A leucine on an exposed helix marked the binding site of the target, a NUDIX hydrolase from Pseudonocardiaceae (possibly a single domain of it). Small hydrophobic side chains lay beside this leucine, with several arginines nearby.

The target sequence was: MWWLQLSISRLDRLHIRTDAAWAALDAALSRRCVVARAIALVQQDSRLRAAADAAEASPRSGRELAENRLTRILTDVTHPALSAELADAQHRVMLARLVYNDAVTDTRALRATWAVRFFHQAGRAPLPDYFEINDQY

The starting minibinder, of 89 residues, was: MDNEEEIIEFIEELLEELEEFLEEFKELVKSGTMDPSDYKYYRREIISYFRIVFALLKFLNGEDAEEIVSELIELKDEFMYIEDKYLKQ

Predicted structure:
Amino acid sequence: MWWLQLSISRLDRLHIRTDAAWAALDAALSRRCVVARAIALVQQDSRLRAAADAAEASPRSGRELAENRLTRILTDVTHPALSAELADAQHRVMLARLVYNDAVTDTRALRATWAVRFFHQAGRAPLPDYFEINDQY
Amino acid sequence: MDNEEEIIEFIEELLEELEEFLEEFKELVKSGTMDPSDYKYYRREIISYFRIVFALLKFLNGEDAEEIVSELIELKDEFMYIEDKYLKQ
Repeated sequence: MWWLQLSISRLDRLHIRTDAAWAALDAALSRRCVVARAIALVQQDSRLRAAADAAEASPRSGRELAENRLTRILTDVTHPALSAELADAQHRVMLARLVYNDAVTDTRALRATWAVRFFHQAGRAPLPDYFEINDQY
Repeated sequence: MDNEEEIIEFIEELLEELEEFLEEFKELVKSGTMDPSDYKYYRREIISYFRIVFALLKFLNGEDAEEIVSELIELKDEFMYIEDKYLKQ
């Protein structure tokens, strides 16, 4: 009984941590989109502008594809304006993704324990999904 | 640069978003409920907005840029005031 209460409490803390890590990753992705829009505006690049807008507007379910498309278009930009800001934004995305996916890993590992699987409260929460993009900028 | 007015309009949009972040930050500091991870989040977001706007100023002429710099200084002073209140808690 006591170890079951600790397991449920630990899972609740992991969900809070995962949600916080997701908020940080979402903010980092949005920051990159803002920088990309700034670059597109300065360089009058309508293709980059459309990709940045699509990525920023994408719901979670389509965000990975939209961010990967943005990355491909950014890679084709030679001598981007605001290159220091872009590099910083992309580094922060990489770090935030690492933190988020680590939180997802820990959450999935705890939920795989048989103690968690026997209790409705733990089994009713959806498993978090990884966020997989190419962040090797 | 032909698109200077578009750059100014974009900067104005960013400054509105920055003001919203500053208000949220201020409310959390006043309530006394901001933990260190929330502080790091708001600080990073706010500084990022400052950096992007500042980087965009170099694509404007000096006269247009001066007006925006004035607003940035006011917002920076407000940010530092709120940050100081948090750090003294």

All structures and changes in binding described here were computed rather than measured. Each design was made from the best one so far, called the parent. Mutated residues always belonged to the binder, and their contact partners to the target.

The first design changed isoleucine 7, which rested against Leu41 from the binder's first helix, to tyrosine. When this was modeled, the complex was destabilized. The ring reached Val42 as well, but binder Asn3 lost its hold on the Leu41 backbone and Gln44, suggesting that the added bulk displaced the neighboring loop.

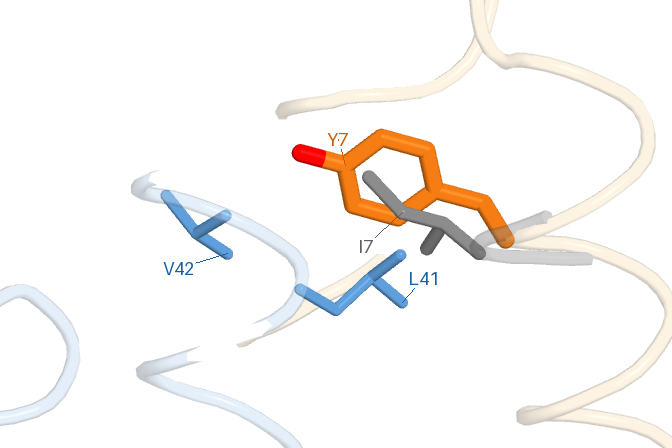
Isoleucine 7 (gray) to tyrosine (orange), with target Leu41 and Val42 (blue). Only one of the repeated predictions is pictured each time, with dashes for its possible hydrogen bonds; the text counts only contacts that most of the models share.

In that loop, asparagine 3, hydrogen-bonded to the Leu41 backbone, was mutated to aspartate. Judged against the parent, this conferred diminished predicted binding. Asp3 bonded to Gln44 instead, probably because a carboxylate cannot donate a hydrogen bond to a backbone carbonyl.

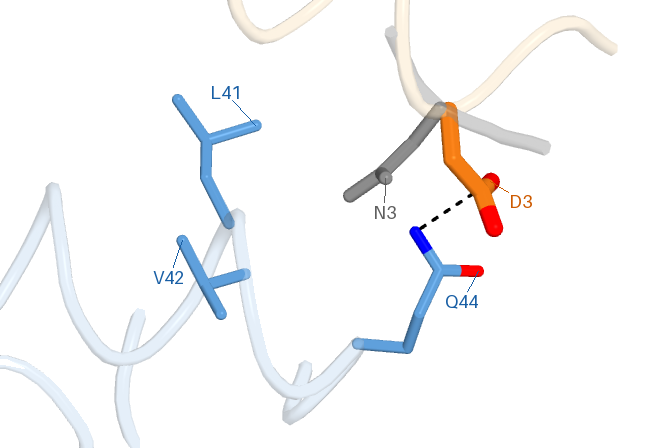
Asparagine 3 to aspartate, with target Leu41, Val42 and Gln44.

On the second helix, leucine 56, which lay against Ala38 and Leu82, became lysine. Predicted binding went down sharply, and no reliable arrangement of the complex emerged. Burying a charge among nonpolar side chains was the likely cost.

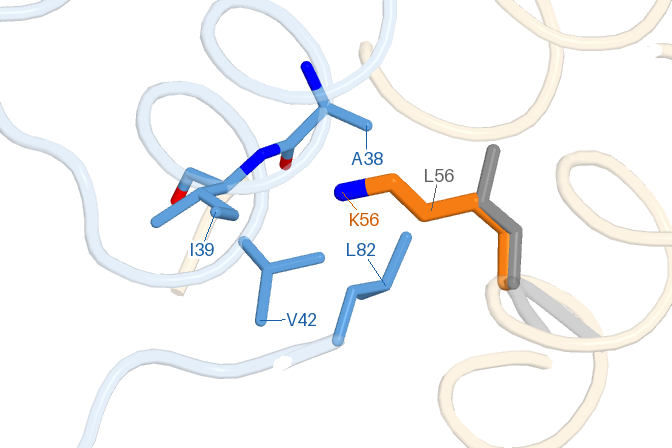
Leucine 56 to lysine, overlaid on the parent's pose, with target Ala38, Ile39, Val42 and Leu82.

The next design combined isoleucine 7 to valine, alanine 55 to glycine and leucine 56 to phenylalanine. The old residues touched Leu41, Leu82 with Glu85, and Ala38 with Leu82, respectively. It was predicted to bind far more loosely and could not be placed with confidence. Glycine may have weakened the helix, or phenylalanine crowded the interface.

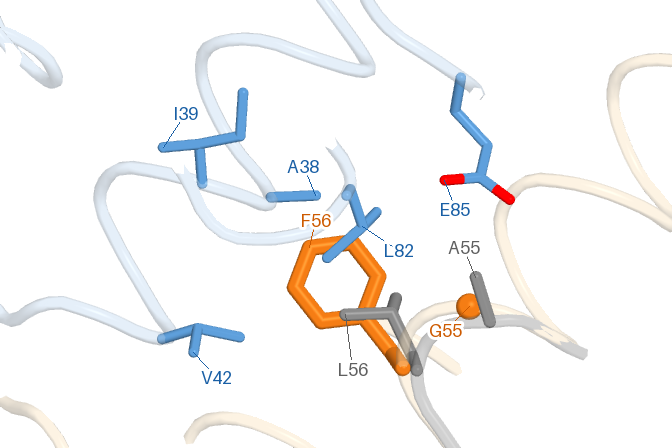
Leucine 56 to phenylalanine and alanine 55 to glycine, overlaid on the parent's pose, with target Ala38, Leu82 and Glu85.

Tyrosine 49, which leaned on Arg31 from the second helix, was changed to arginine. The modeled complex was stabilized, and this design became the parent. Arg49 only grazed Val34, while binder Glu45 settled against its salt-bridge partner Arg31 and binder Ser48 lost a hydrogen bond to Arg92. These shifts did not clearly explain the gain.

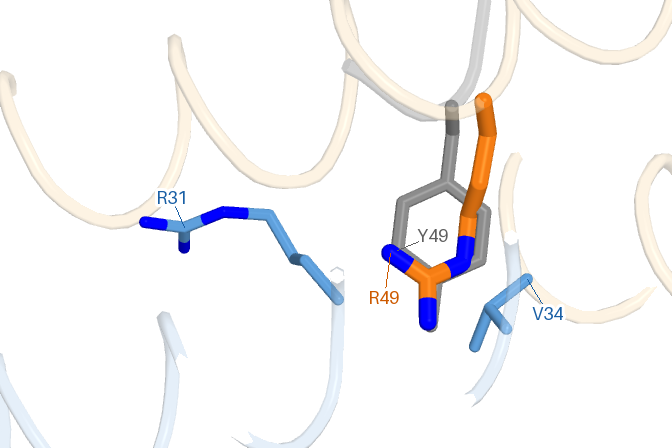
Tyrosine 49 to arginine, with target Arg31 and Val34.

Isoleucine 52, seated against Val34 and Val35, was mutated to lysine. Relative to the new parent, this greatly diminished predicted binding and left the pose uncertain. As at position 56, a hydrophobic patch presumably could not accommodate the charge.

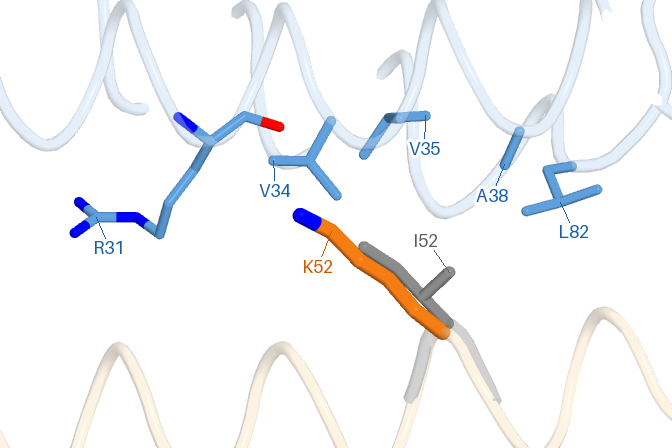
Isoleucine 52 to lysine, overlaid on the parent's pose, with target Val34, Val35 and Ala38.

Asparagine 3 to arginine, glutamate 17 to glutamine and alanine 55 to leucine came together. Asn3 had held Leu41 and Gln44, Glu17 had no steady partner, and Ala55 touched Leu82. Computed binding fell steeply. Arg3 bonded to the Val42 backbone, Gln17 brushed Val34 and Leu55 reached Ala81, but the salt bridges from binder Glu45 to Arg31 and binder Arg51 to Asp88 disappeared. The larger side chains may have shifted the second helix.

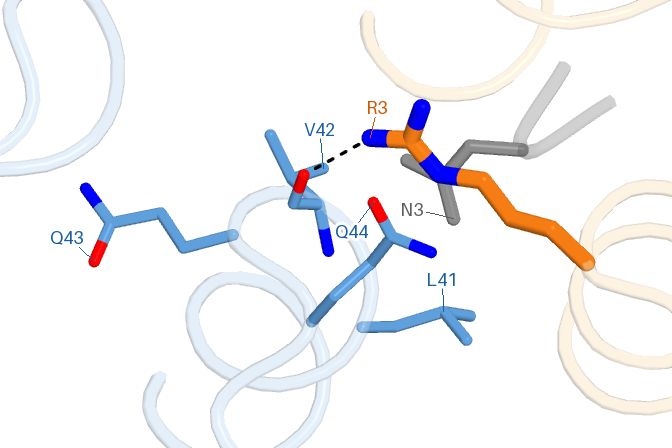
Asparagine 3 to arginine, with target Leu41, Val42, Gln43 and Gln44.

Another design joined glutamate 6 to leucine, glutamate 45 to histidine and phenylalanine 50 to leucine. Glu6 had lain against Leu41 and Glu45 had paired with Arg31, while Phe50 made no lasting contact. Far looser binding was predicted, with no dependable pose. Removing the acid facing Arg31 was a plausible cause, though not an isolated one.

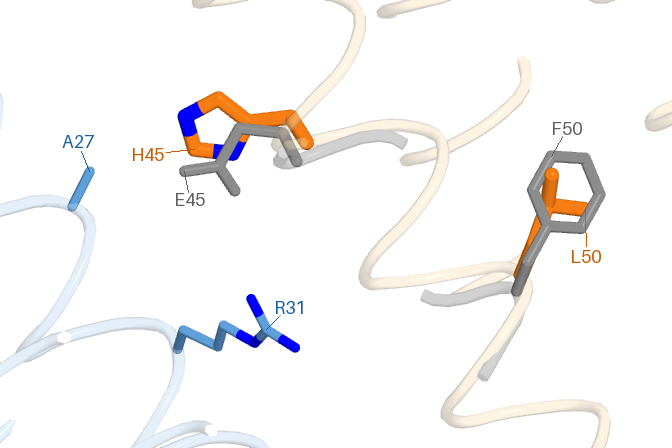
Glutamate 45 to histidine and phenylalanine 50 to leucine, with target Ala27 and Arg31.

Isoleucine 7 to valine was then combined with phenylalanine 10 to tyrosine and arginine 44 to isoleucine. Ile7 had touched Leu41, Phe10 had covered Arg37, Ala38 and Leu41, and Arg44 had rested on Arg31 near the like-charged Arg92. When these mutations were modeled, the complex was stabilized, and all were carried forward. Val7 still met Leu41, and Tyr10 kept the ring's contacts while hydrogen-bonding to Arg37 and the Val34 backbone. Ile44 met Arg31 without the repulsion, and binder Asn3 gained a bond to the Val42 backbone. Both the new hydrogen bonds and the removed charge could have contributed.

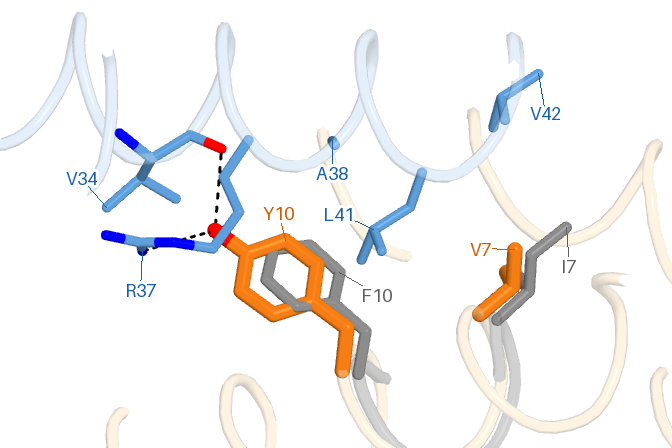
Phenylalanine 10 to tyrosine and isoleucine 7 to valine, with target Val34, Arg37, Ala38, Leu41 and Val42.

Serine 37, on the second helix without a steady partner, became asparagine. This conferred essentially no change in predicted binding, and the parent was retained. Asn37 also stayed clear of the target, which probably explained the tolerance.

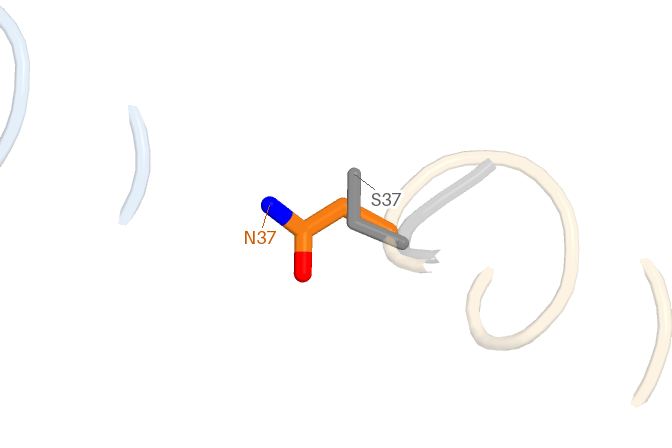
Serine 37 to asparagine, with no target residue near enough to draw.

Arginine 49, in marginal contact with Arg31 and Val34, was changed to aspartate. Predicted binding went down, even though Asp49 and binder Glu17 both formed salt bridges with Arg31. Binder Ile44 and Glu45 no longer pressed against that arginine, so the new ion pairs may have cost more in packing than they returned.

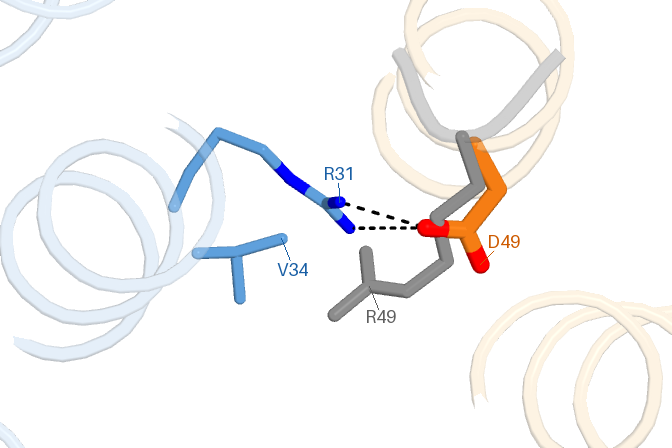
Arginine 49 to aspartate, with target Arg31 and Val34.

Alanine 55, against Leu82, was next mutated to leucine alone. The design was expected to bind much more loosely and had no convincing pose. The helix apparently approached the target too closely here for a large side chain.

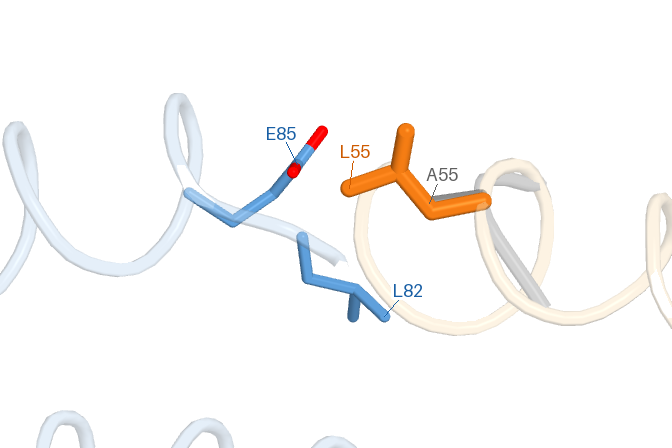
Alanine 55 to leucine, overlaid on the parent's pose, with target Leu82 and Glu85.

Valine 7 to methionine, alanine 55 to methionine and phenylalanine 59 to tyrosine altered residues touching Leu41, Leu82 and Val42, respectively. The modeled complex was strongly destabilized. Those contacts survived and Met7 added Val42, but binder Asn3 lost its backbone hydrogen bonds and binder Tyr10 its bond to Arg37. Excess bulk at positions 7 and 55 was again a possible cause.

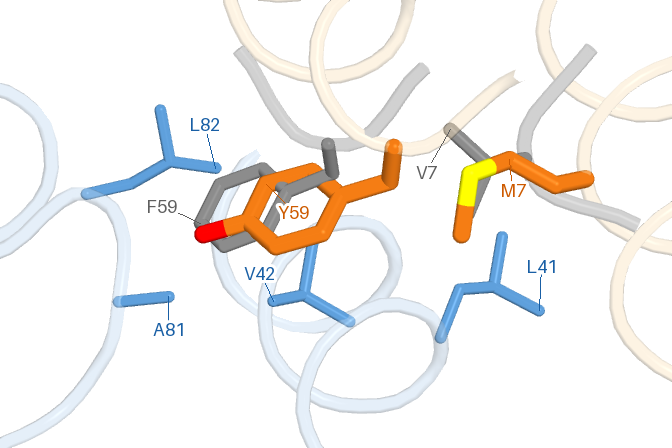
Valine 7 to methionine and phenylalanine 59 to tyrosine, with target Leu41, Val42, Ala81 and Leu82.

Tyrosine 10 to tryptophan accompanied alanine 55 to asparagine and leucine 56 to phenylalanine. Tyr10 had spanned the target helix from Val34 to Leu41, while the others lay against Leu82 and, for Leu56, Ala38. Judged against the parent, predicted binding was greatly diminished, and the binder's placement was unresolved. Each replacement was larger, so crowding seemed likely.

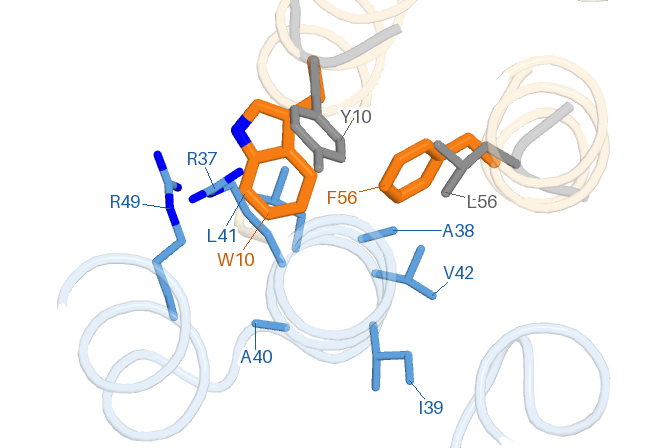
Tyrosine 10 to tryptophan and leucine 56 to phenylalanine, overlaid on the parent's pose, with target Arg37, Ala38, Leu41 and Val42.

Asparagine 3 to glutamate, arginine 49 to tyrosine and phenylalanine 59 to glutamine followed. Asn3 had bonded to the Leu41 and Val42 backbone, Arg49 had skimmed Arg31 and Val34, and Phe59 had covered Val42. Computed binding dropped sharply. Tyr49 met Arg31 and Gln59 kept Val42, but Glu3 merely brushed Gln44 and binder Val7 left Leu41. As with aspartate, an acid at position 3 may have released the loop.

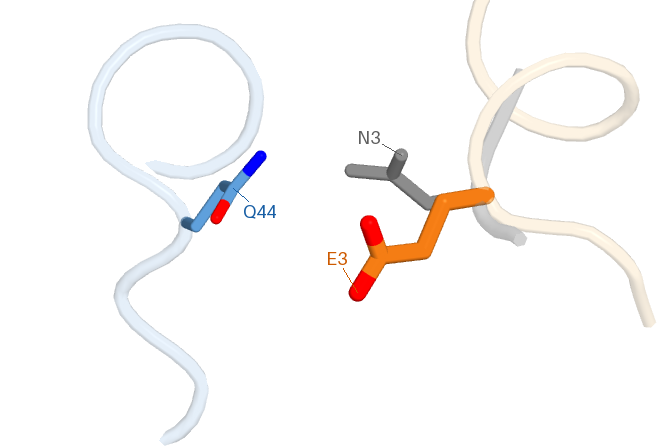
Asparagine 3 to glutamate, with the parent overlaid on the new pose beside target Gln44.

Tyrosine 10, with its hydrogen bonds and its ring over Arg37, Ala38 and Leu41, was changed to glutamate. Much looser binding was predicted. Glu10 formed a salt bridge with Arg37 and still touched Leu41, but gave up Ala38 and the Val34 backbone. An exposed ion pair seemed a poor substitute for the broad ring.

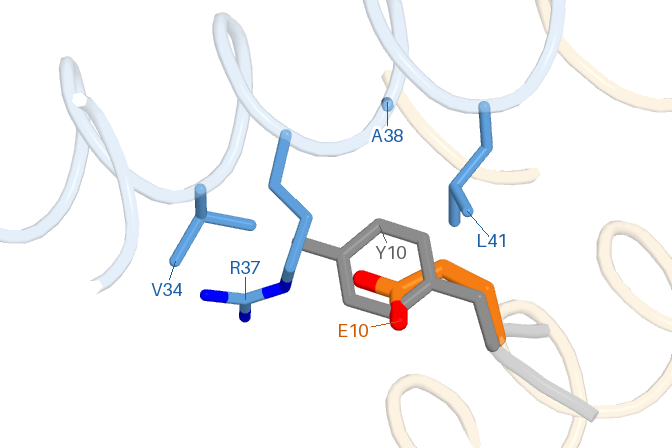
Tyrosine 10 to glutamate, with target Val34, Arg37, Ala38 and Leu41.

The same tyrosine 10 was mutated to isoleucine, alongside tyrosine 41 to leucine and serine 48 to tryptophan, whose old side chains grazed Ala27 and Arg31, respectively. When modeled, the complex was greatly destabilized. Ile10 kept the nonpolar contacts without the hydrogen bonds, and the binder's new leucine found no steady partner. Trp48 lay against Arg31 and Val34, while binder Arg51 ended up near Arg31. Lost bonds and new repulsion could both have mattered.

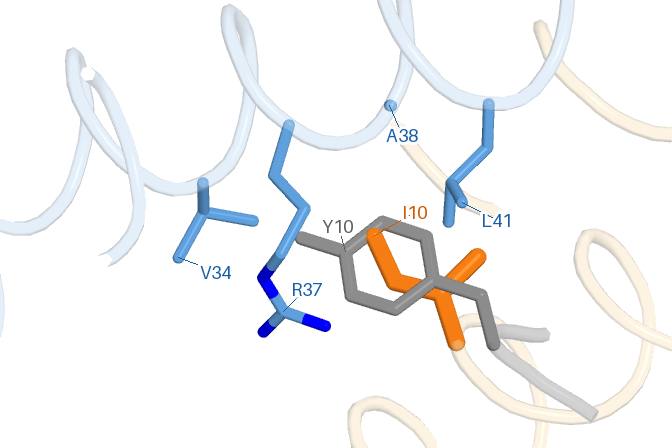
Tyrosine 10 to isoleucine, with target Val34, Arg37, Ala38 and Leu41.

Leucine 14 to tyrosine was combined with isoleucine 44 to valine and arginine 49 to tryptophan. Leu14 had lightly touched Val34, Ile44 had rested on Arg31, and Arg49 had skimmed both. The mutations conferred far weaker predicted binding than the parent's. Without a trustworthy pose, crowding by the new rings remained a conjecture.

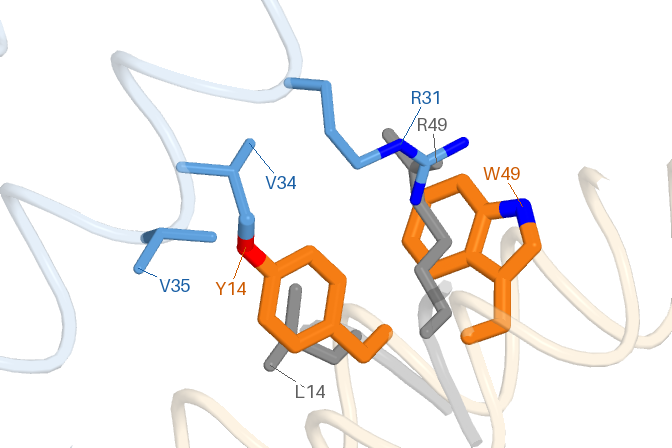
Leucine 14 to tyrosine and arginine 49 to tryptophan, with target Arg31, Val34 and Val35.

The best design overall carried isoleucine 7 to valine, phenylalanine 10 to tyrosine, arginine 44 to isoleucine and tyrosine 49 to arginine. It was predicted to bind far better than the start, through a confidently modeled interface.

Its sequence was: MDNEEEVIEYIEELLEELEEFLEEFKELVKSGTMDPSDYKYYRIEIISRFRIVFALLKFLNGEDAEEIVSELIELKDEFMYIEDKYLKQ

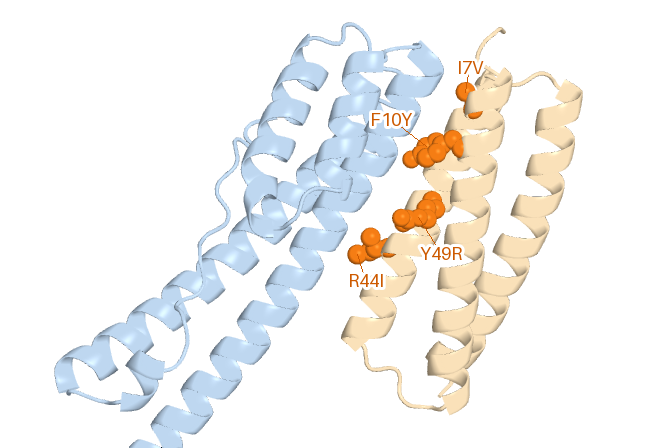
The final complex, with the target pale blue, the binder pale orange and the mutated side chains as orange spheres.

The predictions favored a closely fitted hydrophobic center: binder Ile52 against Val35, Leu56 against Ala38 and Leu82, and Phe59 against Val42, with a small Ala55 at Leu82 and a compact Val7 at Leu41. They also favored hydrogen bonds to the target's backbone, from asparagine at position 3 and tyrosine at position 10. At the charged edge, the best design kept the salt bridges from binder Glu45 to Arg31 and binder Arg51 to Asp88, with an uncharged residue at 44 and, for unclear reasons, arginine at 49. The predictions disfavored lysine at binder positions 52 and 56, added bulk at 7 and 55, and acids at 3, 10 and 49, even where an acid gained a salt bridge.